# Binding the surface of a RidA family protein

The surface covered here belongs to a RidA family protein from Pseudomonadota. It runs from an aromatic-rich stretch near the N-terminus, across several loops, to a helix where hydrophobic and charged side chains sit together. The binder is a 63-residue minibinder.

Target sequence: MFEGYRAAFETYGFSPAVKSGGFLFISGQVGARPDGSAPDNVADQTEWALKRVAELLRIAGLDLSDLVDVTSYHVDIENTLADFMEVKQRFIKSPFPAWSIIGISGLSLPELKVEIRAVAKLRD

Starting binder sequence: HLSSRDEIIIAQPPDPLLRDENGEPDKDYVIIIYDENGEPDEYYFDSSDEMVEFLKEFDEENP

The predicted pose of the binder on its target:
């Protein structure tokens, strides 16, 4: 335990990922680089969001093929969806998870255009 | 050995929504596992690779 230190998740009241009941619940991952900055384009943001999902899966002993349910959130969807789909098909292979694609007015930071929330099935 | 939750895995690669006490992006890699009384055991790491190894060993020892 660090004196005078608290994990940031305690401050914001959410967990990046939660392992429970045979599943891994992955909080929405935004399209930001490790330093917190967002690329100018949706394709690169999509790649980072999927890489962040994949990293949480890897920590839990899984990979993208273990996804069962995904929701993606899209700012300015009429102009951003095509670039997102091109990247998505490079990462997400058959058999495909359930997926909802939702247009929204904004994300937590004004430069963010995509966020991906996911659930994976833990391996036996 | 029942708990309020099975366990929590908190993997913290840098997340732009999370800020430390100084307003800087949080950089901690943390796993929190709740015991049967709902008390948290917090584990801190320097990298995701260390988290992978920890959880692999933890799962083998606590099937």
């Amino acid at each position: 335990m660090f004196e005078g230190y608290r994990a940031a998740f305690e401050t914001y009241g959410f967990s990046p990922a939660v392992k429970s009941g045979g599943f891994l619940f992955i909080s929405g991952q935004v399209g930001a680089r490790p330093d917190g900055s967002a690329p100018d384009n949706v394709a690169d943001q999509t790649e980072w969001a999927l890489k962040r999902v994949a990293e949480l899966l890897r920590i839990a002993g899984l990979d993208l093929s273990d996804l069962v349910d995904v929701t993606s959130y899209h700012v300015d969807i009429e102009n951003t969806l095509a670039d997102f789909m091109e990247v998505k098909q490079r990462f997400i292979k058959s058999p495909f998870p359930a997926w909802s694609i939702i247009g929204i007015s904004g994300l937590s930071l004004p430069e963010l255009k995509v966020e991906i929330r996911a659930v994976a099935k833990l391996r036996d | 050995h029942l708990s309020s939750r099975d366990e929590i895995i908190i993997a913290q690669p840098p997340d732009p929504l999370l800020r430390d006490e100084n307003g800087e992006p949080d950089k901690d890699y943390v796993i929190i596992i709740y015991d049967e009384n709902g008390e948290p055991d917090e584990y801190y790491f320097d990298s995701s690779d260390e988290m992978v190894e920890f959880l692999k060993e933890f799962d083998e020892e606590n099937p």

All structures are modelled, so every effect on binding is a prediction rather than a measurement.

Initially, binder loop residues Leu17 and Leu18 lie against target Phe14. The binder's helix covers target Ile59 and forms salt bridges with target Arg58 and Lys19. Each step makes replacements in the template, meaning the best binder so far, and is judged against it.

## The first binder strand and its surroundings

Problem 1. Binder Ala11, in the first strand, only grazes target Pro16, and binder loop residue Glu21 has no steady partner. Comment on whether A11I/E21K is predicted to favour or disfavour binding.

Solution. It strongly favours predicted binding and becomes the template. The pose shifts: binder Ile11 meets target Ile59 and Ala60, and binder Lys21 meets target Tyr5. Binder Ile11 and Ile9 form backbone hydrogen bonds with target Ala17 and Lys19, respectively. Strand pairing with a hydrophobic anchor plausibly explains the gain, though neither replacement is tested alone.

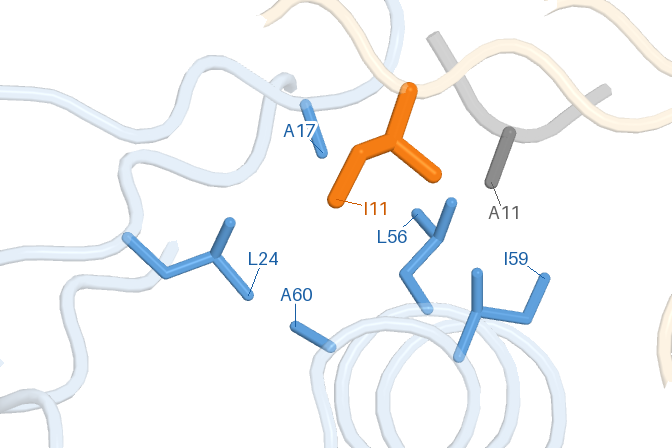
A11I, with the old side chain gray, the new one orange, and target Ala17, Leu24, Leu56, Ile59 and Ala60 blue. The close-ups each come from a single predicted structure, whose polar contacts are dashed; the discussion ignores those that don't recur across predictions.

Problem 2. Binder Glu7 brushes target Lys19 and Ser20, while binder Ile11 pairs with target Ala17 and touches target Ile59 and Ala60. Choose one predicted label for E7S/I11Q: beneficial, detrimental or neutral.

Solution. Detrimental, by a large predicted margin. Binder Ser7 stays peripheral, but the pose shifts and binder Gln11 lies against target Pro16. A polar amide probably suits the hydrophobic site poorly.

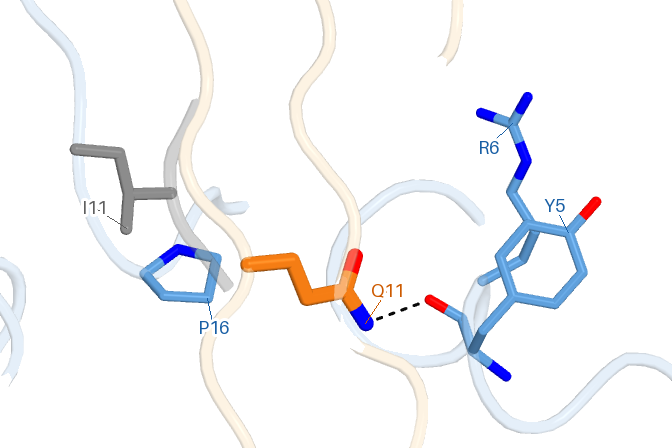
I11Q with target Tyr5, Arg6 and Pro16, the old binder laid onto the new pose.

Problem 3. Binder Arg5 skims target Gly21, Gly22 and the C-terminus, and binder Arg19 makes a backbone hydrogen bond to target Tyr12. Is R5K/R19Q predicted to be the better binder?

Solution. No, predicted comparable, so the template stays. Binder Lys5 remains marginal, and binder Gln19 keeps the backbone bond, which presumably needs no particular side chain.

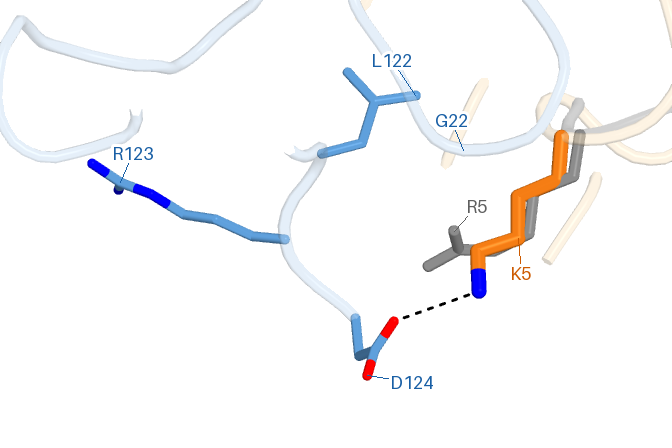
R5K with target Gly22, Leu122, Arg123 and Asp124.

Problem 4. In the binder's first strand, Ile9 pairs with and leans on target Lys19, while Gln12 touches target Phe9 and Pro16. Does I9V/Q12E favour or disfavour predicted binding?

Solution. It does neither in the model and is not kept. Binder Val9 and Glu12 preserve those contacts, probably because valine is another strand-friendly, branched residue and glutamate resembles glutamine in shape.

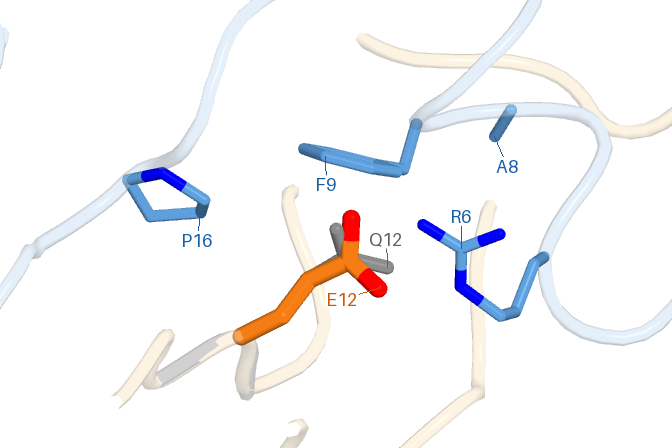
Q12E with target Arg6, Ala8, Phe9 and Pro16.

Problem 5. Binder Ile9 adjoins target Lys19, and binder Tyr44, in the third strand, rests on target Arg6. Is I9E/Y44W expected to be beneficial, detrimental or neutral?

Solution. Detrimental, in the prediction. Binder Glu9 keeps the pairing and adds a salt bridge to target Lys19, while binder Trp44 meets target Met1 and Tyr5. Binder Asp15 loses its salt bridge to target Arg52. The new charge pair may not repay that loss or glutamate's weaker preference for strands.

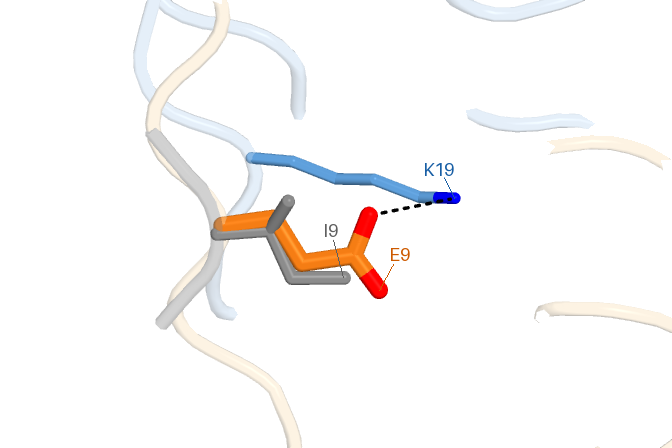
I9E with target Lys19.

## The binder's sheet and helix

Problem 6. Binder Glu42, in the third strand, hydrogen-bonds to the backbone of target Gly4, and binder helix residue Leu55 touches target Ile59. Is E42Q/L55F predicted to bind better?

Solution. No, predicted far worse. Binder Gln42 bonds to target Glu10 instead, binder Phe55 still touches target Ile59, and binder Ser48 loses a hydrogen bond to target Arg58. The bulky ring may disturb the helix, or the lost negative charge may matter.

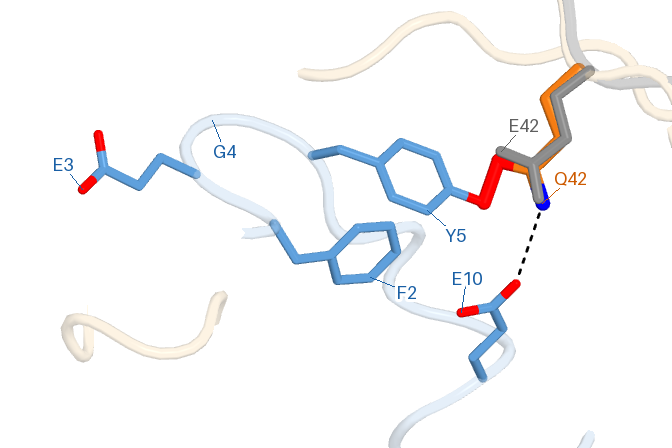
E42Q with target Phe2, Glu3, Gly4, Tyr5 and Glu10.

Problem 7. Just before the first strand, binder Glu7 and Ile8 only brush target Lys19 and Ser20, with Ile8 also near target Val18. Comment on whether E7L/I8M favours or disfavours modelled binding.

Solution. It favours modelled binding, and both replacements enter the template. Binder Leu7 remains peripheral, whereas binder Met8 settles against target Val18. Methionine's longer, flexible chain may supply the reach, although the two effects are not separated.

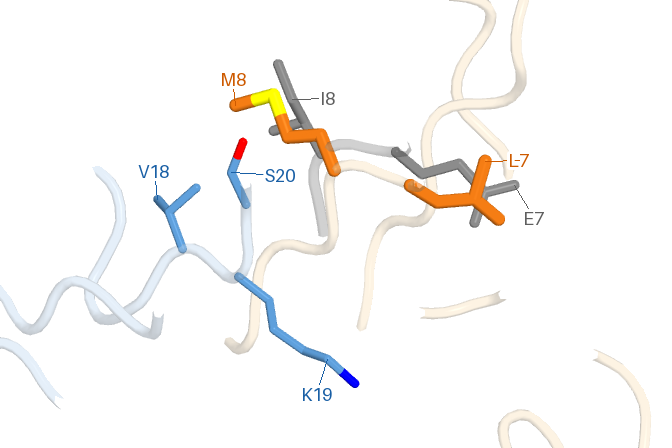
E7L/I8M with target Val18, Lys19 and Ser20.

Problem 8. Binder Ile32, in the second strand, touches target Arg6, and binder helix residue Val52 touches target Arg58 and Ile59. Label the predicted effect of I32T/V52I: beneficial, detrimental or neutral.

Solution. Detrimental, as computed. Binder Thr32 has no steady partner, while binder Ile52 keeps valine's contacts. Either lost packing on the sheet or extra bulk between the helices could be responsible.

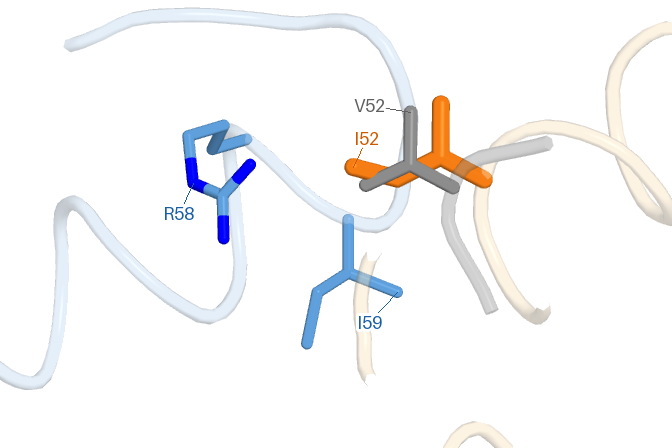
V52I with target Arg58 and Ile59.

Problem 9. Binder Ile32 rests on target Arg6, while binder helix residue Ser48 hydrogen-bonds to target Glu55 and touches target Ile59. Is I32E/S48N predicted to be the better binder?

Solution. No, predicted comparable, and the template stands. Binder Glu32 only grazes target Phe9, and binder Asn48 keeps both of serine's contacts. Isoleucine seems dispensable at binder position 32, which casts some suspicion on V52I in the previous step.

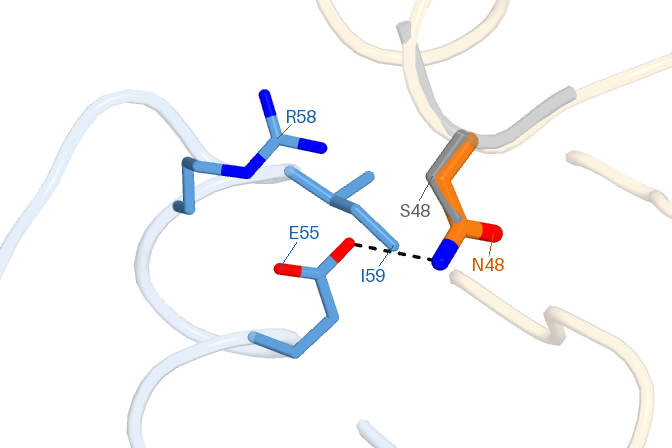
S48N with target Glu55, Arg58 and Ile59.

Problem 10. Binder Ile11 pairs with target Ala17 and sits against target Ile59 and Ala60; binder Ile32 touches target Arg6. Does I11M/I32R favour or disfavour predicted binding?

Solution. It strongly disfavours predicted binding. Yet binder Met11 keeps the pairing and also reaches target Lys19, Leu24 and Leu56, while binder Arg32 forms a salt bridge with target Glu10. These contacts do not explain the decline.

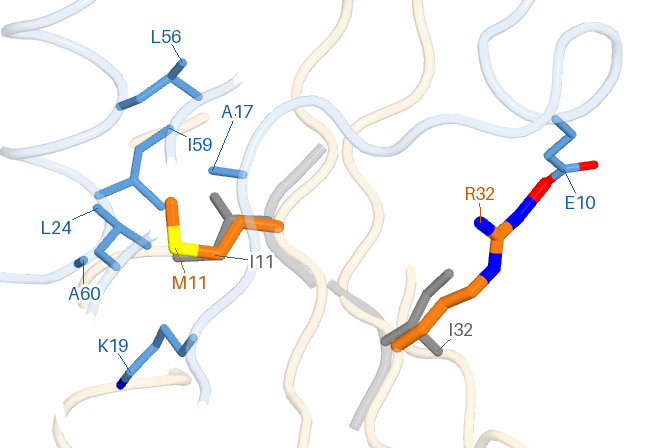
I11M/I32R with target Glu10, Ala17, Lys19, Leu24, Leu56, Ile59 and Ala60.

Problem 11. Binder Ser48 and Met51 both lie against target Ile59, with the serine also bonded to target Glu55. Choose a predicted label for S48T/M51R: beneficial, detrimental or neutral.

Solution. Predicted to be severely detrimental. The model cannot place the binder reliably, so no new contacts can be assigned. Forcing a charged arginine against target Ile59 is a plausible cause, though threonine may contribute.

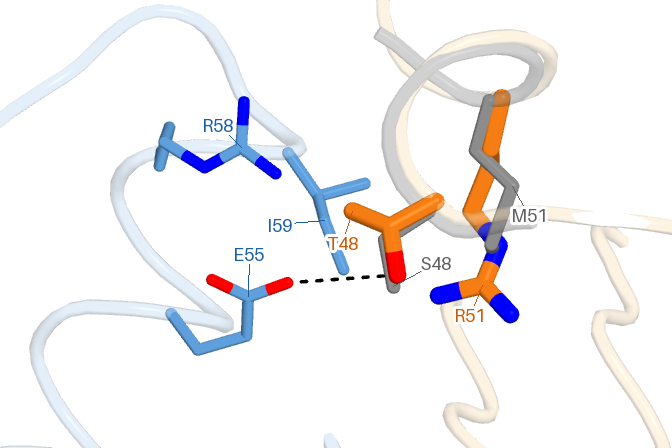
S48T/M51R with target Glu55, Arg58 and Ile59.

## The binder's long loop and its neighbours

Problem 12. Binder Ile11 contacts target Ala17, Ile59 and Ala60, and binder Pro16, in the following loop, touches target Asp35. Is I11M/P16M predicted to bind better?

Solution. No, predicted far worse. In a shifted pose, binder Met11 loses the strand pairing and meets target Arg6, Phe9 and Pro16, while binder Met16 skims target Pro34. Both variants carrying I11M fare badly, suggesting that isoleucine's branched shape matters, but losing proline may also loosen the loop.

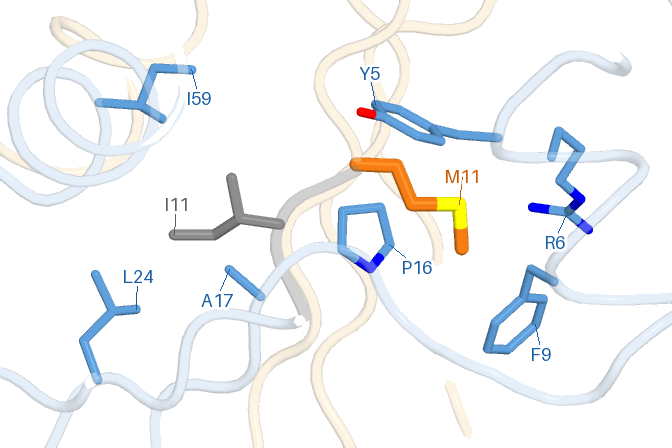
I11M with target Tyr5, Arg6, Phe9, Pro16, Ala17, Leu24 and Ile59.

Problem 13. In the same loop, binder Leu17 touches target Gly36 and binder Asp28 touches target Tyr5. Comment on whether L17E/D28L favours or disfavours computed binding.

Solution. It disfavours computed binding. Binder Leu28 stays on target Tyr5. Binder Glu17 touches target Val30 and hydrogen-bonds to target Ser108, but approaches target Glu115. That repulsion, with the loss of binder Asp15's salt bridge to target Arg52, may outweigh the new bond.

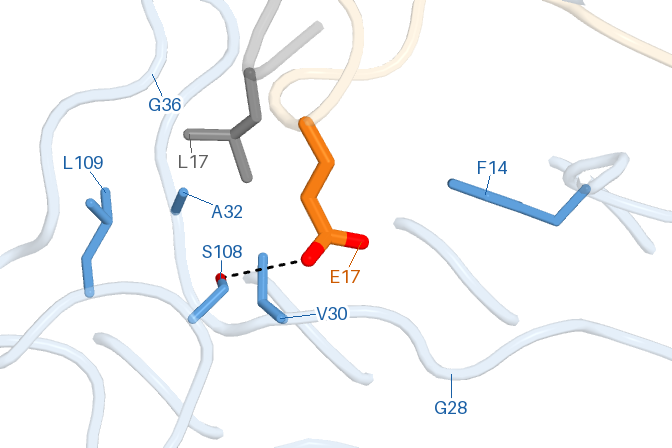
L17E with target Phe14, Val30, Gly36 and Ser108.

## The target's N-terminal stretch

Problem 14. Binder Leu7 lightly touches target Lys19 and Ser20, and binder Tyr44 now rests on target Tyr5. Is L7W/Y44I expected to be beneficial, detrimental or neutral?

Solution. Neutral in the prediction, and not kept. Binder Trp7 stays marginal, and binder Ile44 hardly reaches target Tyr5. Neither position appears to carry much of the interface.

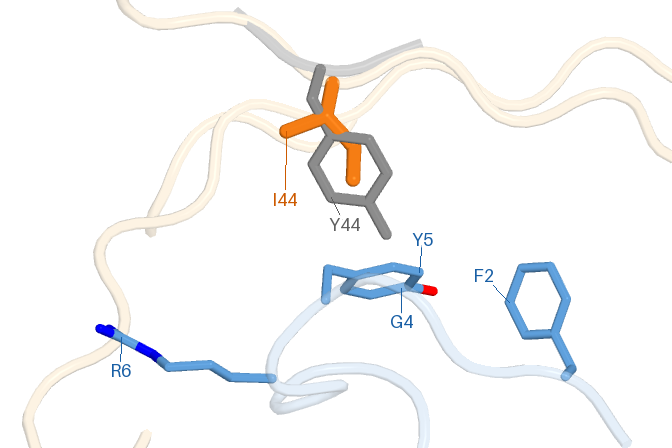
Y44I with target Phe2, Gly4, Tyr5 and Arg6.

Problem 15. Binder Ile10 brushes target Ser15, Ala17 and Val18. Binder Glu42 now touches and hydrogen-bonds to target Tyr5 and forms a salt bridge with target Arg6. Is I10S/E42W predicted to be the better binder?

Solution. Yes, predicted better, and it becomes the template. Binder Ser10 hydrogen-bonds to target Ser15, and binder Trp42 spreads across target Gly4, Tyr5, Arg6 and Phe9. Binder Asp15 trades its salt bridge for contact with target Phe14 and Pro16. Broad aromatic packing and the new bond may together outweigh the lost charge pairs.

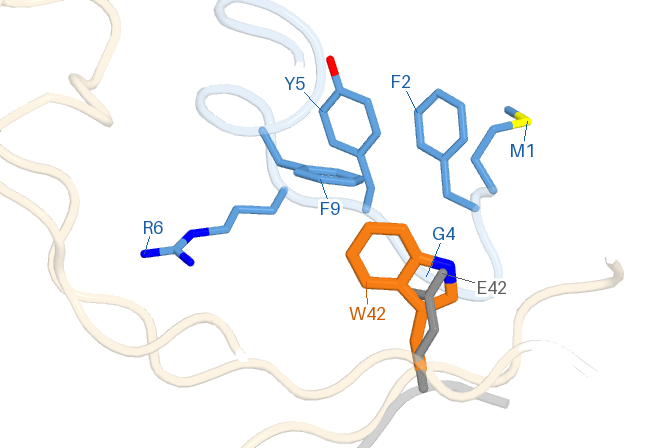
E42W with target Gly4, Tyr5, Arg6 and Phe9.

Problem 16. In the second strand, binder Val30 and Tyr34 just reach target Arg6 and Phe9, respectively. Does V30M/Y34F favour or disfavour predicted binding?

Solution. It greatly disfavours predicted binding. Binder Met30 and Phe34 engage those partners more fully, but binder Asp15 and Leu17 lose contact with target Phe14. Closer packing on the sheet may come at the loop's expense.

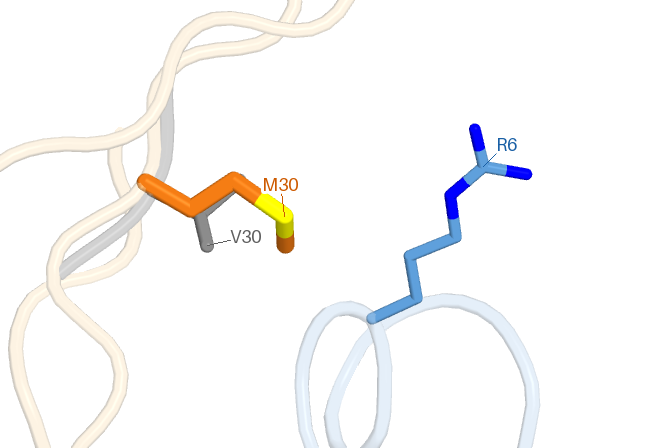
V30M with target Arg6.

## Contacts flanking the paired strands

Problem 17. Binder Met8 lies on target Val18, and binder Asp15 on target Phe14 and Pro16. Choose one predicted label for M8E/D15N: beneficial, detrimental or neutral.

Solution. Detrimental, as modelled. Binder Glu8 still touches target Val18, but binder Asn15 only skims target Arg6 and Phe14, and binder Leu17, Leu18 and Arg19 lose packing contacts. A loosened loop or a charge beside valine could be the cause.

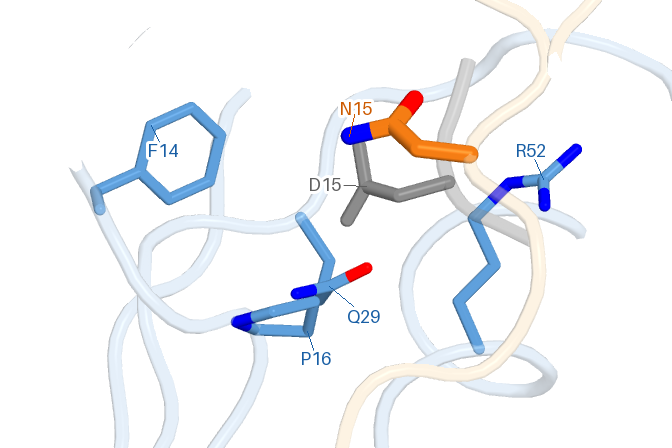
D15N with target Phe14, Pro16, Gln29 and Arg52.

Problem 18. Binder Met8 touches target Val18, while binder Ser48 bonds to target Glu55 and touches target Ile59. Is M8W/S48T predicted to bind better?

Solution. No, predicted worse. Binder Trp8 and Thr48 keep those contacts, and the threonine adds a hydrogen bond to target Arg58. However, binder Asp15 and Leu17 leave target Phe14. Added bulk at either site may unseat the loop indirectly.

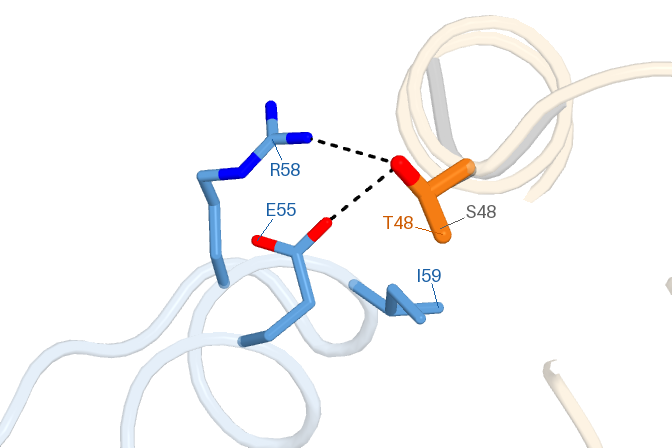
S48T with target Glu55, Arg58 and Ile59.

## The whole interface

The best design combines A11I/E21K, E7L/I8M and I10S/E42W. It is predicted to bind far better than the start, with a confidently modelled interface.

Final binder sequence: HLSSRDLMISIQPPDPLLRDKNGEPDKDYVIIIYDENGEPDWYYFDSSDEMVEFLKEFDEENP

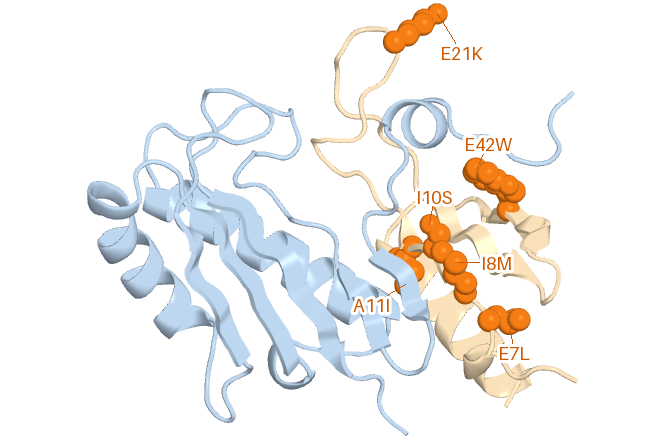
The final complex, with the target pale blue, the binder pale orange and side chains that differ from the start as orange spheres.

The predictions favour a binder strand whose positions 9 and 11 pair with the backbone of target Lys19 and Ala17. On the binder, they prefer isoleucine at 11, reaching target Ile59, and accept isoleucine or valine at 9. Methionine at 8 against target Val18, serine at 10 beside target Ser15, and tryptophan at 42 over the target's N-terminal stretch all accompany gains.

The favoured binder helix surrounds target Ile59 with hydrophobic Met51, Val52 and Leu55. It offers target Glu55 a small polar partner, serine or asparagine at 48, while binder Asp49 and Asp59 pair with target Arg58 and Lys19. In the loop, binder Asp15, Leu17 and Leu18 cover target Phe14.

The predictions argue against glutamine or methionine at binder position 11, charge at 17 or 51, threonine at 48, and extra bulk at 30, 52 or 55. Each of these inferences rests on paired replacements. Across the series, an added contact often fails to improve predicted binding, especially when existing loop contacts give way.